# Nanobody variants against the iron-sulfur cluster insertion protein ErpA

The surface covered by the nanobody on ErpA, an iron-sulfur cluster insertion protein from Alphaproteobacteria, comprised strands, a glycine-rich loop, an acidic loop and a short helical segment. All structures and binding outcomes described here were computed rather than measured.

Target sequence: MTETATQITLAPSAAARVAVIAAKQAKPAMLRLSVEGGGCSGFQYQFGLAETLEPDDTVAETGGVKLLVDPMSLDLVAGSTVEYVESLGGAAFKVTNPQATAGCGCGSSFAV

Starting nanobody sequence: QVQLQESGGGLVQAGGSLRLSCAASGSTAGITIEGWYRQAPGKEREFVAAIFVDGDTPYRDSVKGRFTISRDNAKNTVYLQMNSLKPEDTAVYYCAARSATGTSRKMYWGQGTQVTVSS

Computed backbone of the complex, before any changes:
Amino acid sequence: MTETATQITLAPSAAARVAVIAAKQAKPAMLRLSVEGGGCSGFQYQFGLAETLEPDDTVAETGGVKLLVDPMSLDLVAGSTVEYVESLGGAAFKVTNPQATAGCGCGSSFAV
Amino acid sequence: QVQLQESGGGLVQAGGSLRLSCAASGSTAGITIEGWYRQAPGKEREFVAAIFVDGDTPYRDSVKGRFTISRDNAKNTVYLQMNSLKPEDTAVYYCAARSATGTSRKMYWGQGTQVTVSS
């Protein structure tokens, strides 16, 4: 049996937060995660509410909420879990990425 | 509409080198060439290398140290220098671009250029 690795997981905490934000903005409950350059460790995660799916997107769905990842980003975040966490420093979406070899203390940047 | 055109493919002996180029034409505003993928017959398309706007360049492990991706912003062209080529590098190579960051990350693919590495 060929192993099909779990591509990416949207945790319930993140799904709940996206649902709230999307409802306030009258947008679909869809969160886009992309990997960009320029983070403190070389790469950074960016999040935004998506209004449409793209044909090449990988979609993870939790509680009626979709997480969308383009193919280029997916290669760098495969196996990750996206959560929404609150701490003394604030609240943010957090990516737990098994491929990451380093990260900033804020959790928004990583290296491979 | 944007069009991506790959060039530089061909037949090469194992151990040899090729340099692939990808140029964008047409409606390129908001679209950045960011990487290379490849697909061998009967296999899934797989990531080879990316180059982000800030110059960060991740590579597939099997090509690290042999392949170098680069960008010439003046020419809106991305290159893949492939050295020490092996038969397992044989594939059609596609360049890929993404739309601007934010709520939409549409992928654009080139037509592909064949790379064949003989032993």

Residues are numbered sequentially along each chain, without an antibody numbering scheme. On the target, the strands included R32, S34 to G37, F43 and Q46, the loops G38, G42, E54, D56 and D70, and the helix P71 to L76. Each trial mutated the incumbent, the best nanobody so far, in its complementarity-determining regions (CDRs).

## Trial 1: S104->T

S104->T in CDR3 was predicted to be tolerated, and the starting design remained the incumbent. Threonine kept the hydroxyl and added a methyl group. Neither design could be placed reliably on the target, so no contacts could be compared.

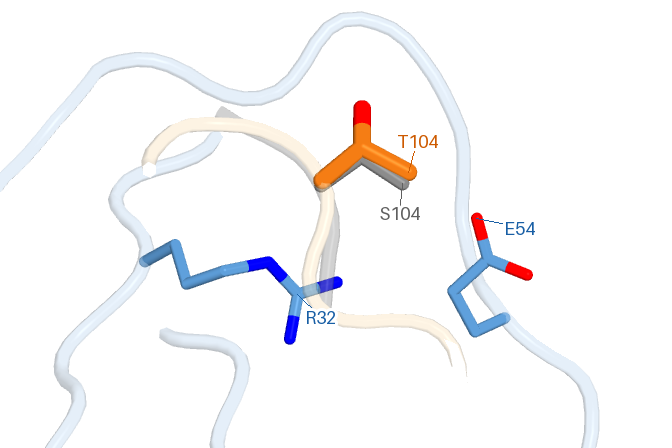
S104->T with target R32 and E54, showing the old side chain in gray, the new one in orange and target residues in blue. Each close-up shows one of several predicted models, with close polar atoms joined by dashes; a bond that most other predictions lack is treated as absent in the text.

## Trial 2: T101->S

With T101->S in CDR3, computed binding stayed about level, and the mutation was not kept. It removed only a methyl group, and the binding orientation remained uncertain.

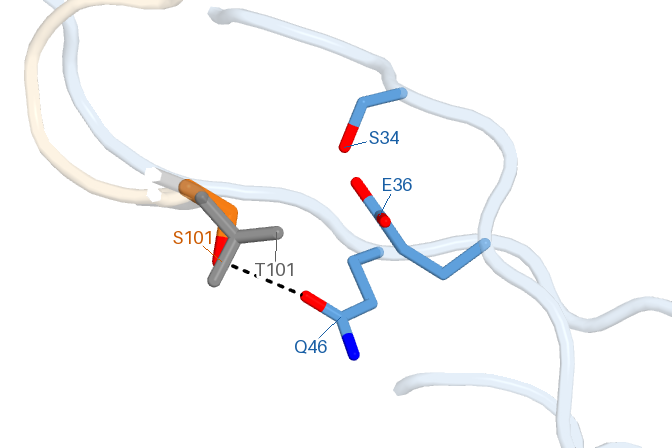
T101->S with target S34, E36 and Q46.

## Trial 3: R105->E + M107->I

The CDR3 pair R105->E + M107->I scored below the incumbent. It reversed a positive charge and replaced a flexible hydrophobic side chain with a branched one. No dependable model of the complex emerged, and the two effects could not be separated.

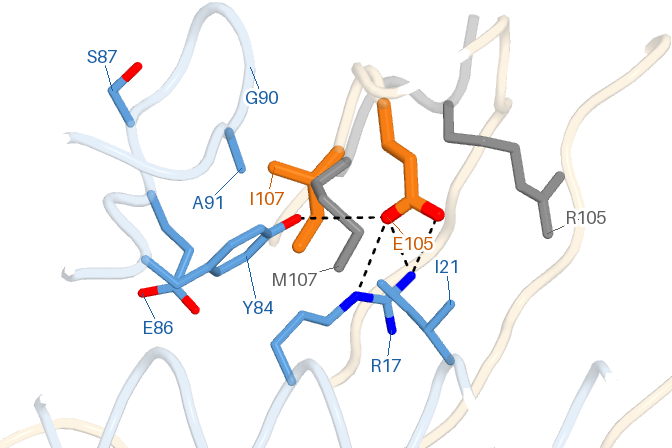
R105->E + M107->I, with the old binder superposed on the new pose, beside target R17, I21, Y84 and E86.

## Trial 4: R105->N + M107->R

R105->N + M107->R gave a predicted loss. CDR3 kept its net charge, which suggested that overall charge alone was not what mattered at these positions. The interface was too uncertain to say more.

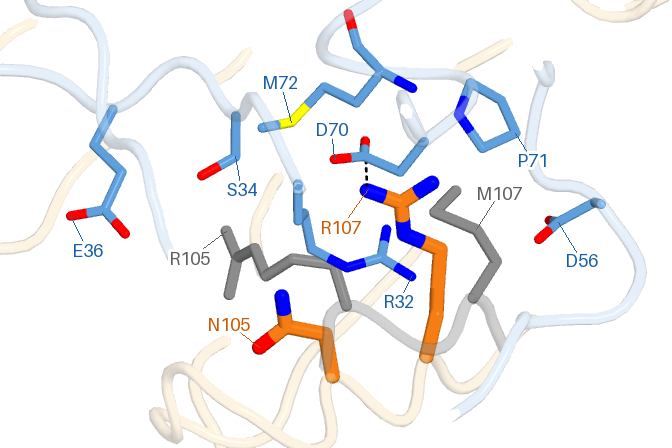
R105->N + M107->R with target R32, E36, D56, D70 and M72.

## Trial 5: S104->M

Computed binding went down with S104->M in CDR3. Since threonine had been tolerated, the position may have preferred a polar side chain, although no reliable contacts supported this inference.

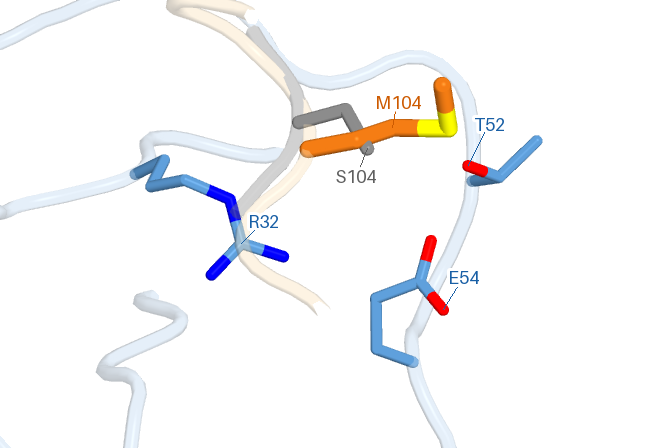
S104->M with target R32, T52 and E54.

## Trial 6: G102->D

G102->D in CDR3 was predicted to be damaging. Aspartate added a negative charge and reduced backbone freedom, either of which could have mattered. The binding mode remained unresolved.

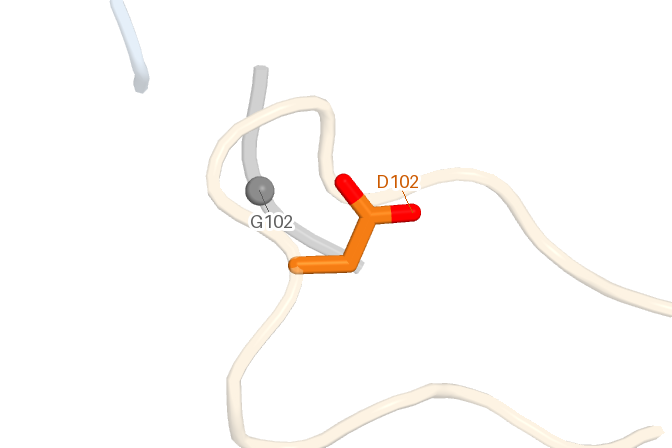
G102->D, with no target residue near enough to be drawn.

## Trial 7: K106->H

K106->H in CDR3 scored level with the incumbent and was not carried forward. Histidine is mostly uncharged at neutral pH, so a full positive charge seemed dispensable in this still poorly defined complex.

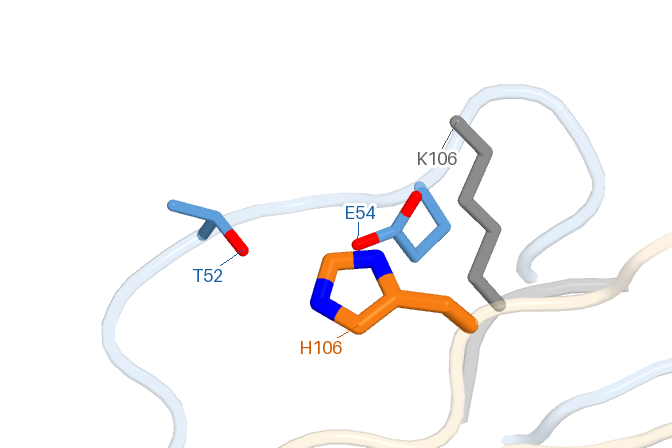
K106->H with target T52 and E54.

## Trial 8: F52->Q + G102->W

Combining F52->Q + G102->W produced a predicted loss. CDR2 gave up an aromatic ring, while CDR3 took a bulky one in place of glycine. Either mutation could have been responsible, and there was no trustworthy structure to consult.

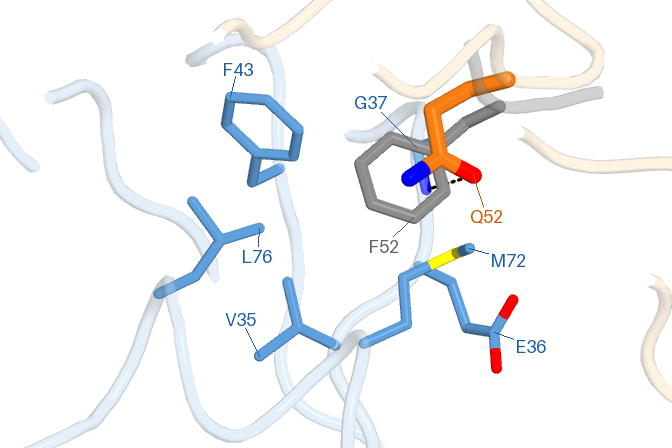
F52->Q with target V35, E36, G37, F43, M72 and L76.

## Trial 9: R98->K

R98->K in CDR3 scored below the incumbent. The charge was conserved, so the reach or hydrogen bonding of arginine's guanidinium group may have mattered. Its partners could not be assigned at this stage.

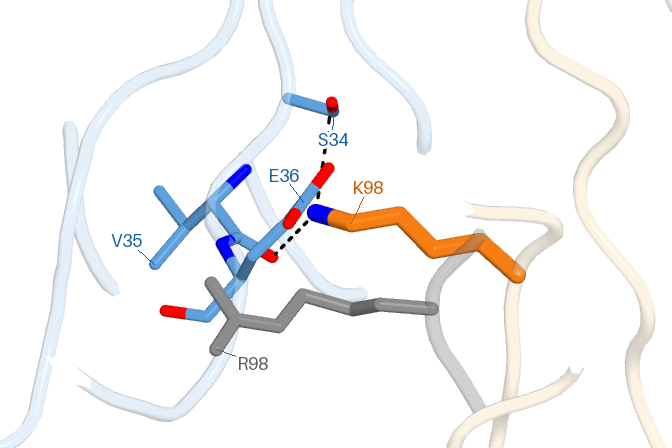
R98->K, with the old binder superposed on the new pose, beside target S34, V35 and E36.

## Trial 10: R105->Y

With R105->Y in CDR3, computed binding went down. This mutation isolated position 105 and indicated a preference for arginine over a neutral aromatic residue, though the placement was too doubtful to show why.

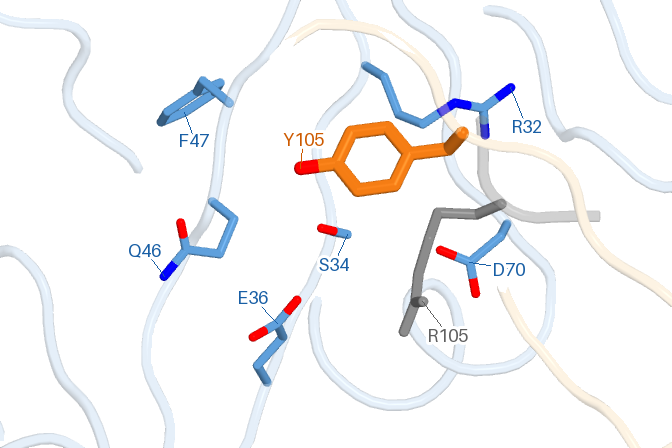
R105->Y with target R32, S34, E36, Q46, F47 and D70.

## Trial 11: D56->E

D56->E in CDR2 gave a predicted gain, and the variant became the incumbent. The nanobody now adopted a well-defined position, with its E56 resting against target G42 and F43. The charge was unchanged, so the extra methylene plausibly helped by letting the side chain reach this edge of the glycine-rich loop.

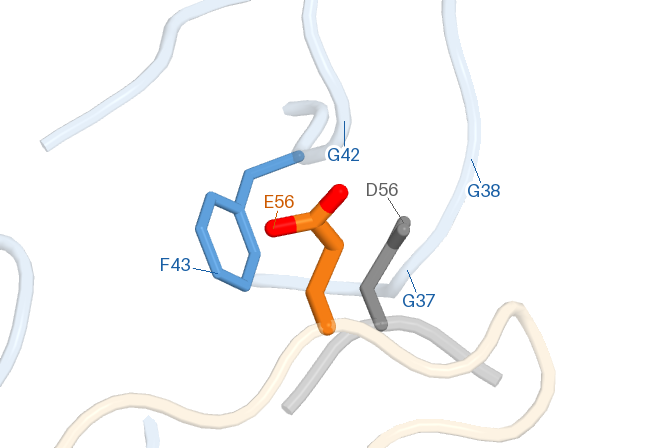
D56->E with target G37, G38, G42 and F43.

## Trial 12: D54->S

D54->S in CDR2 was predicted to be advantageous and was carried forward. Aspartate had lain against target G37 and hydrogen-bonded to the backbone of target G38. Serine kept both contacts and added a hydrogen bond to the G37 backbone. Elsewhere, binder A50 came against target M72, and binder W109 against target D56. A neutral group able to donate hydrogen bonds may have suited this exposed backbone better than a carboxylate.

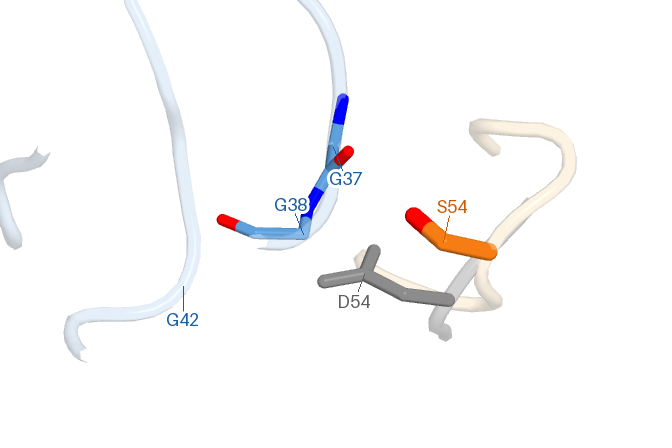
D54->S with target G37, G38 and G42.

## Trial 13: I33->L

I33->L in CDR1 brought a large predicted gain and was retained. Isoleucine had made no consistent contact with the target, whereas leucine packed against target M72. Framework Y37 exchanged a hydrogen bond to the M72 backbone for packing against target M72 and D75, and binder R98 gained packing against target D70. Binder E34 lost its contact with M72 but also no longer lay near the like-charged target E36.

Moving the branch point outward probably improved the fit around the helix, and relief of charge repulsion may have contributed.

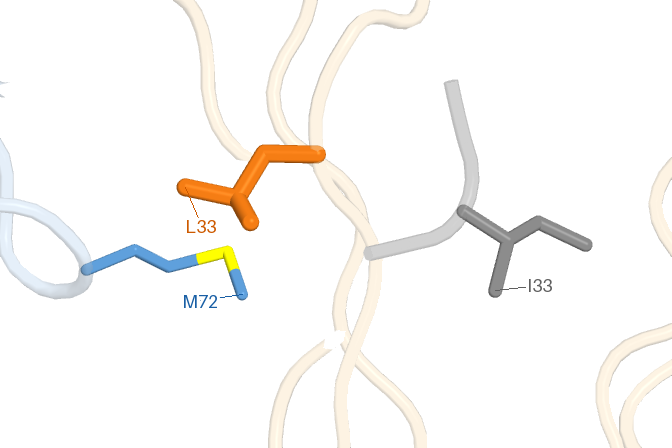
I33->L, with the old binder superposed on the new pose, beside target M72.

## Trial 14: T32->N + S54->Q

T32->N + S54->Q scored above the incumbent and replaced it. In CDR1, threonine had only grazed target E36, while asparagine hydrogen-bonded to it. In CDR2, serine had rested on target G37, and the longer glutamine covered both G37 and G38. Both neutral amides thus added plausible interactions, but neither could be credited individually.

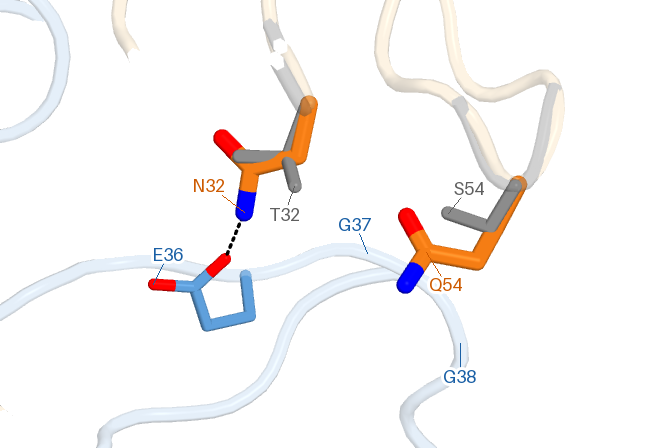
T32->N + S54->Q with target E36, G37 and G38.

## Trial 15: F52->N

F52->N in CDR2 brought a large predicted loss and was discarded. The phenyl ring had contacted target V35, E36, G37, F43 and L76, bridging the strands and the helix. Asparagine reached only G37 and F43. Binder Q54 also lost its packing against target G38, and binder E56 lost both its contact with G37 and its hydrogen bond to the G38 backbone. The ring therefore appeared to fill a largely hydrophobic patch while holding CDR2 against the glycine-rich loop.

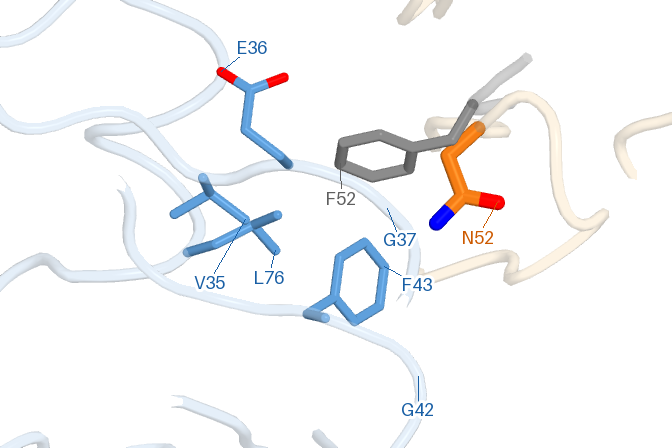
F52->N with target V35, E36, G37, G42, F43 and L76.

## Trial 16: T103->W + S104->E

The CDR3 pair T103->W + S104->E was predicted to be tolerated, leaving the incumbent in place. Tryptophan preserved the main-chain hydrogen bond to target R32 and extended the packing from target G48 and L49 to Q46 and F47, but lost threonine's hydrogen bond to the L49 backbone.

Serine had hydrogen-bonded to target E54. Glutamate bonded instead to target T52 and the backbone of target E51, while bringing its negative charge close to E54. Binder R105 also lost its hydrogen bond to target Q46. These changes apparently offset one another.

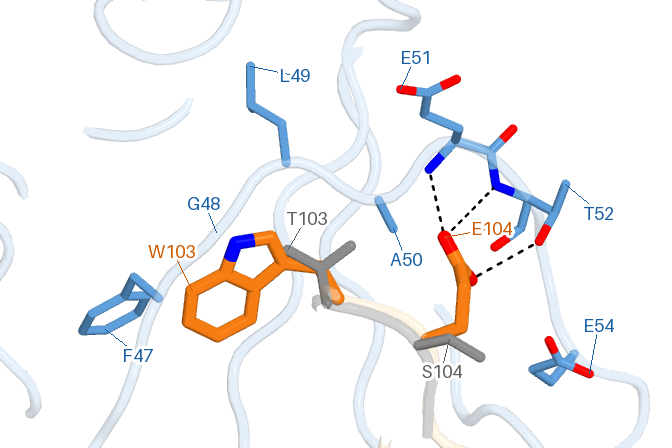
T103->W + S104->E with target F47, G48, L49, E51, T52 and E54.

## Trial 17: R105->Y

R105->Y, now made in the updated incumbent, was predicted to be damaging, as in trial 10. Both side chains lay against target R32, S34 and D70 and hydrogen-bonded to S34. Tyrosine, however, replaced arginine's salt bridge to target E36 with a hydrogen bond and lost the bond to target Q46. A new salt bridge between binder K106 and target E54 did not compensate, suggesting that positive charge was valuable specifically beside E36.

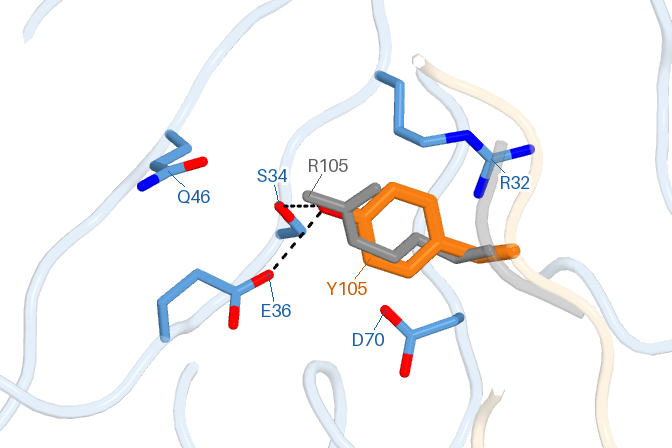
R105->Y with target R32, S34, E36, Q46 and D70.

## The final design

The best design was that of trial 14, carrying T32->N + I33->L + D54->Q + D56->E relative to the start. It scored far above the starting nanobody, and its interface was predicted with confidence.

Final nanobody sequence: QVQLQESGGGLVQAGGSLRLSCAASGSTAGINLEGWYRQAPGKEREFVAAIFVQGETPYRDSVKGRFTISRDNAKNTVYLQMNSLKPEDTAVYYCAARSATGTSRKMYWGQGTQVTVSS

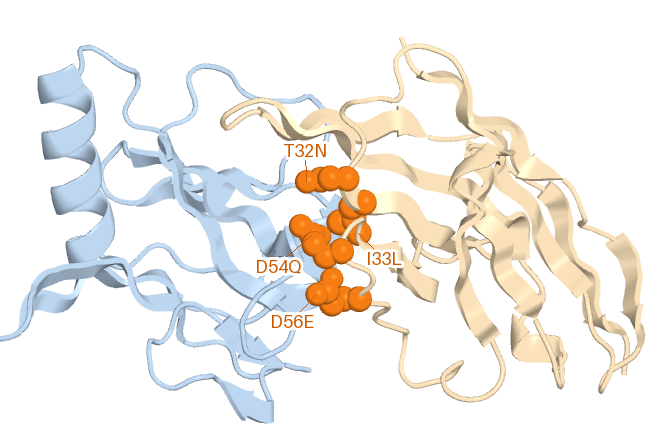
The whole final complex, with the target in pale blue, the binder in pale orange and side chains that differ from the start as orange spheres.

## What the predictions favored on this surface

The predictions favored a hydrophobic center, with an aromatic ring at binder position 52 against target V35, F43 and L76, and leucine at position 33 against target M72. Binder Y37, F47 and M107 also covered the helix, although none was tested alone. Along the glycine-rich loop, glutamate was preferred to aspartate at binder position 56, and a neutral polar residue was preferred at 54. An amide at 32 could hydrogen-bond to target E36, but was assessed only together with Q54.

The acidic part of the site favored arginine at binder positions 98 and 105. In the final model, R98 formed salt bridges with target E36 and D70 and hydrogen bonds to target S73 and the V35 backbone, while R105 also paired with E36. Binder positions 101, 103, 104 and 106 accepted some substitutions without a predicted gain.

The predictions argued against a small polar residue at binder position 52, lysine at 98, tyrosine at 105, methionine at 104 and aspartate at 102, although the evidence at 98, 102 and 104 came from designs whose placement on the target was uncertain.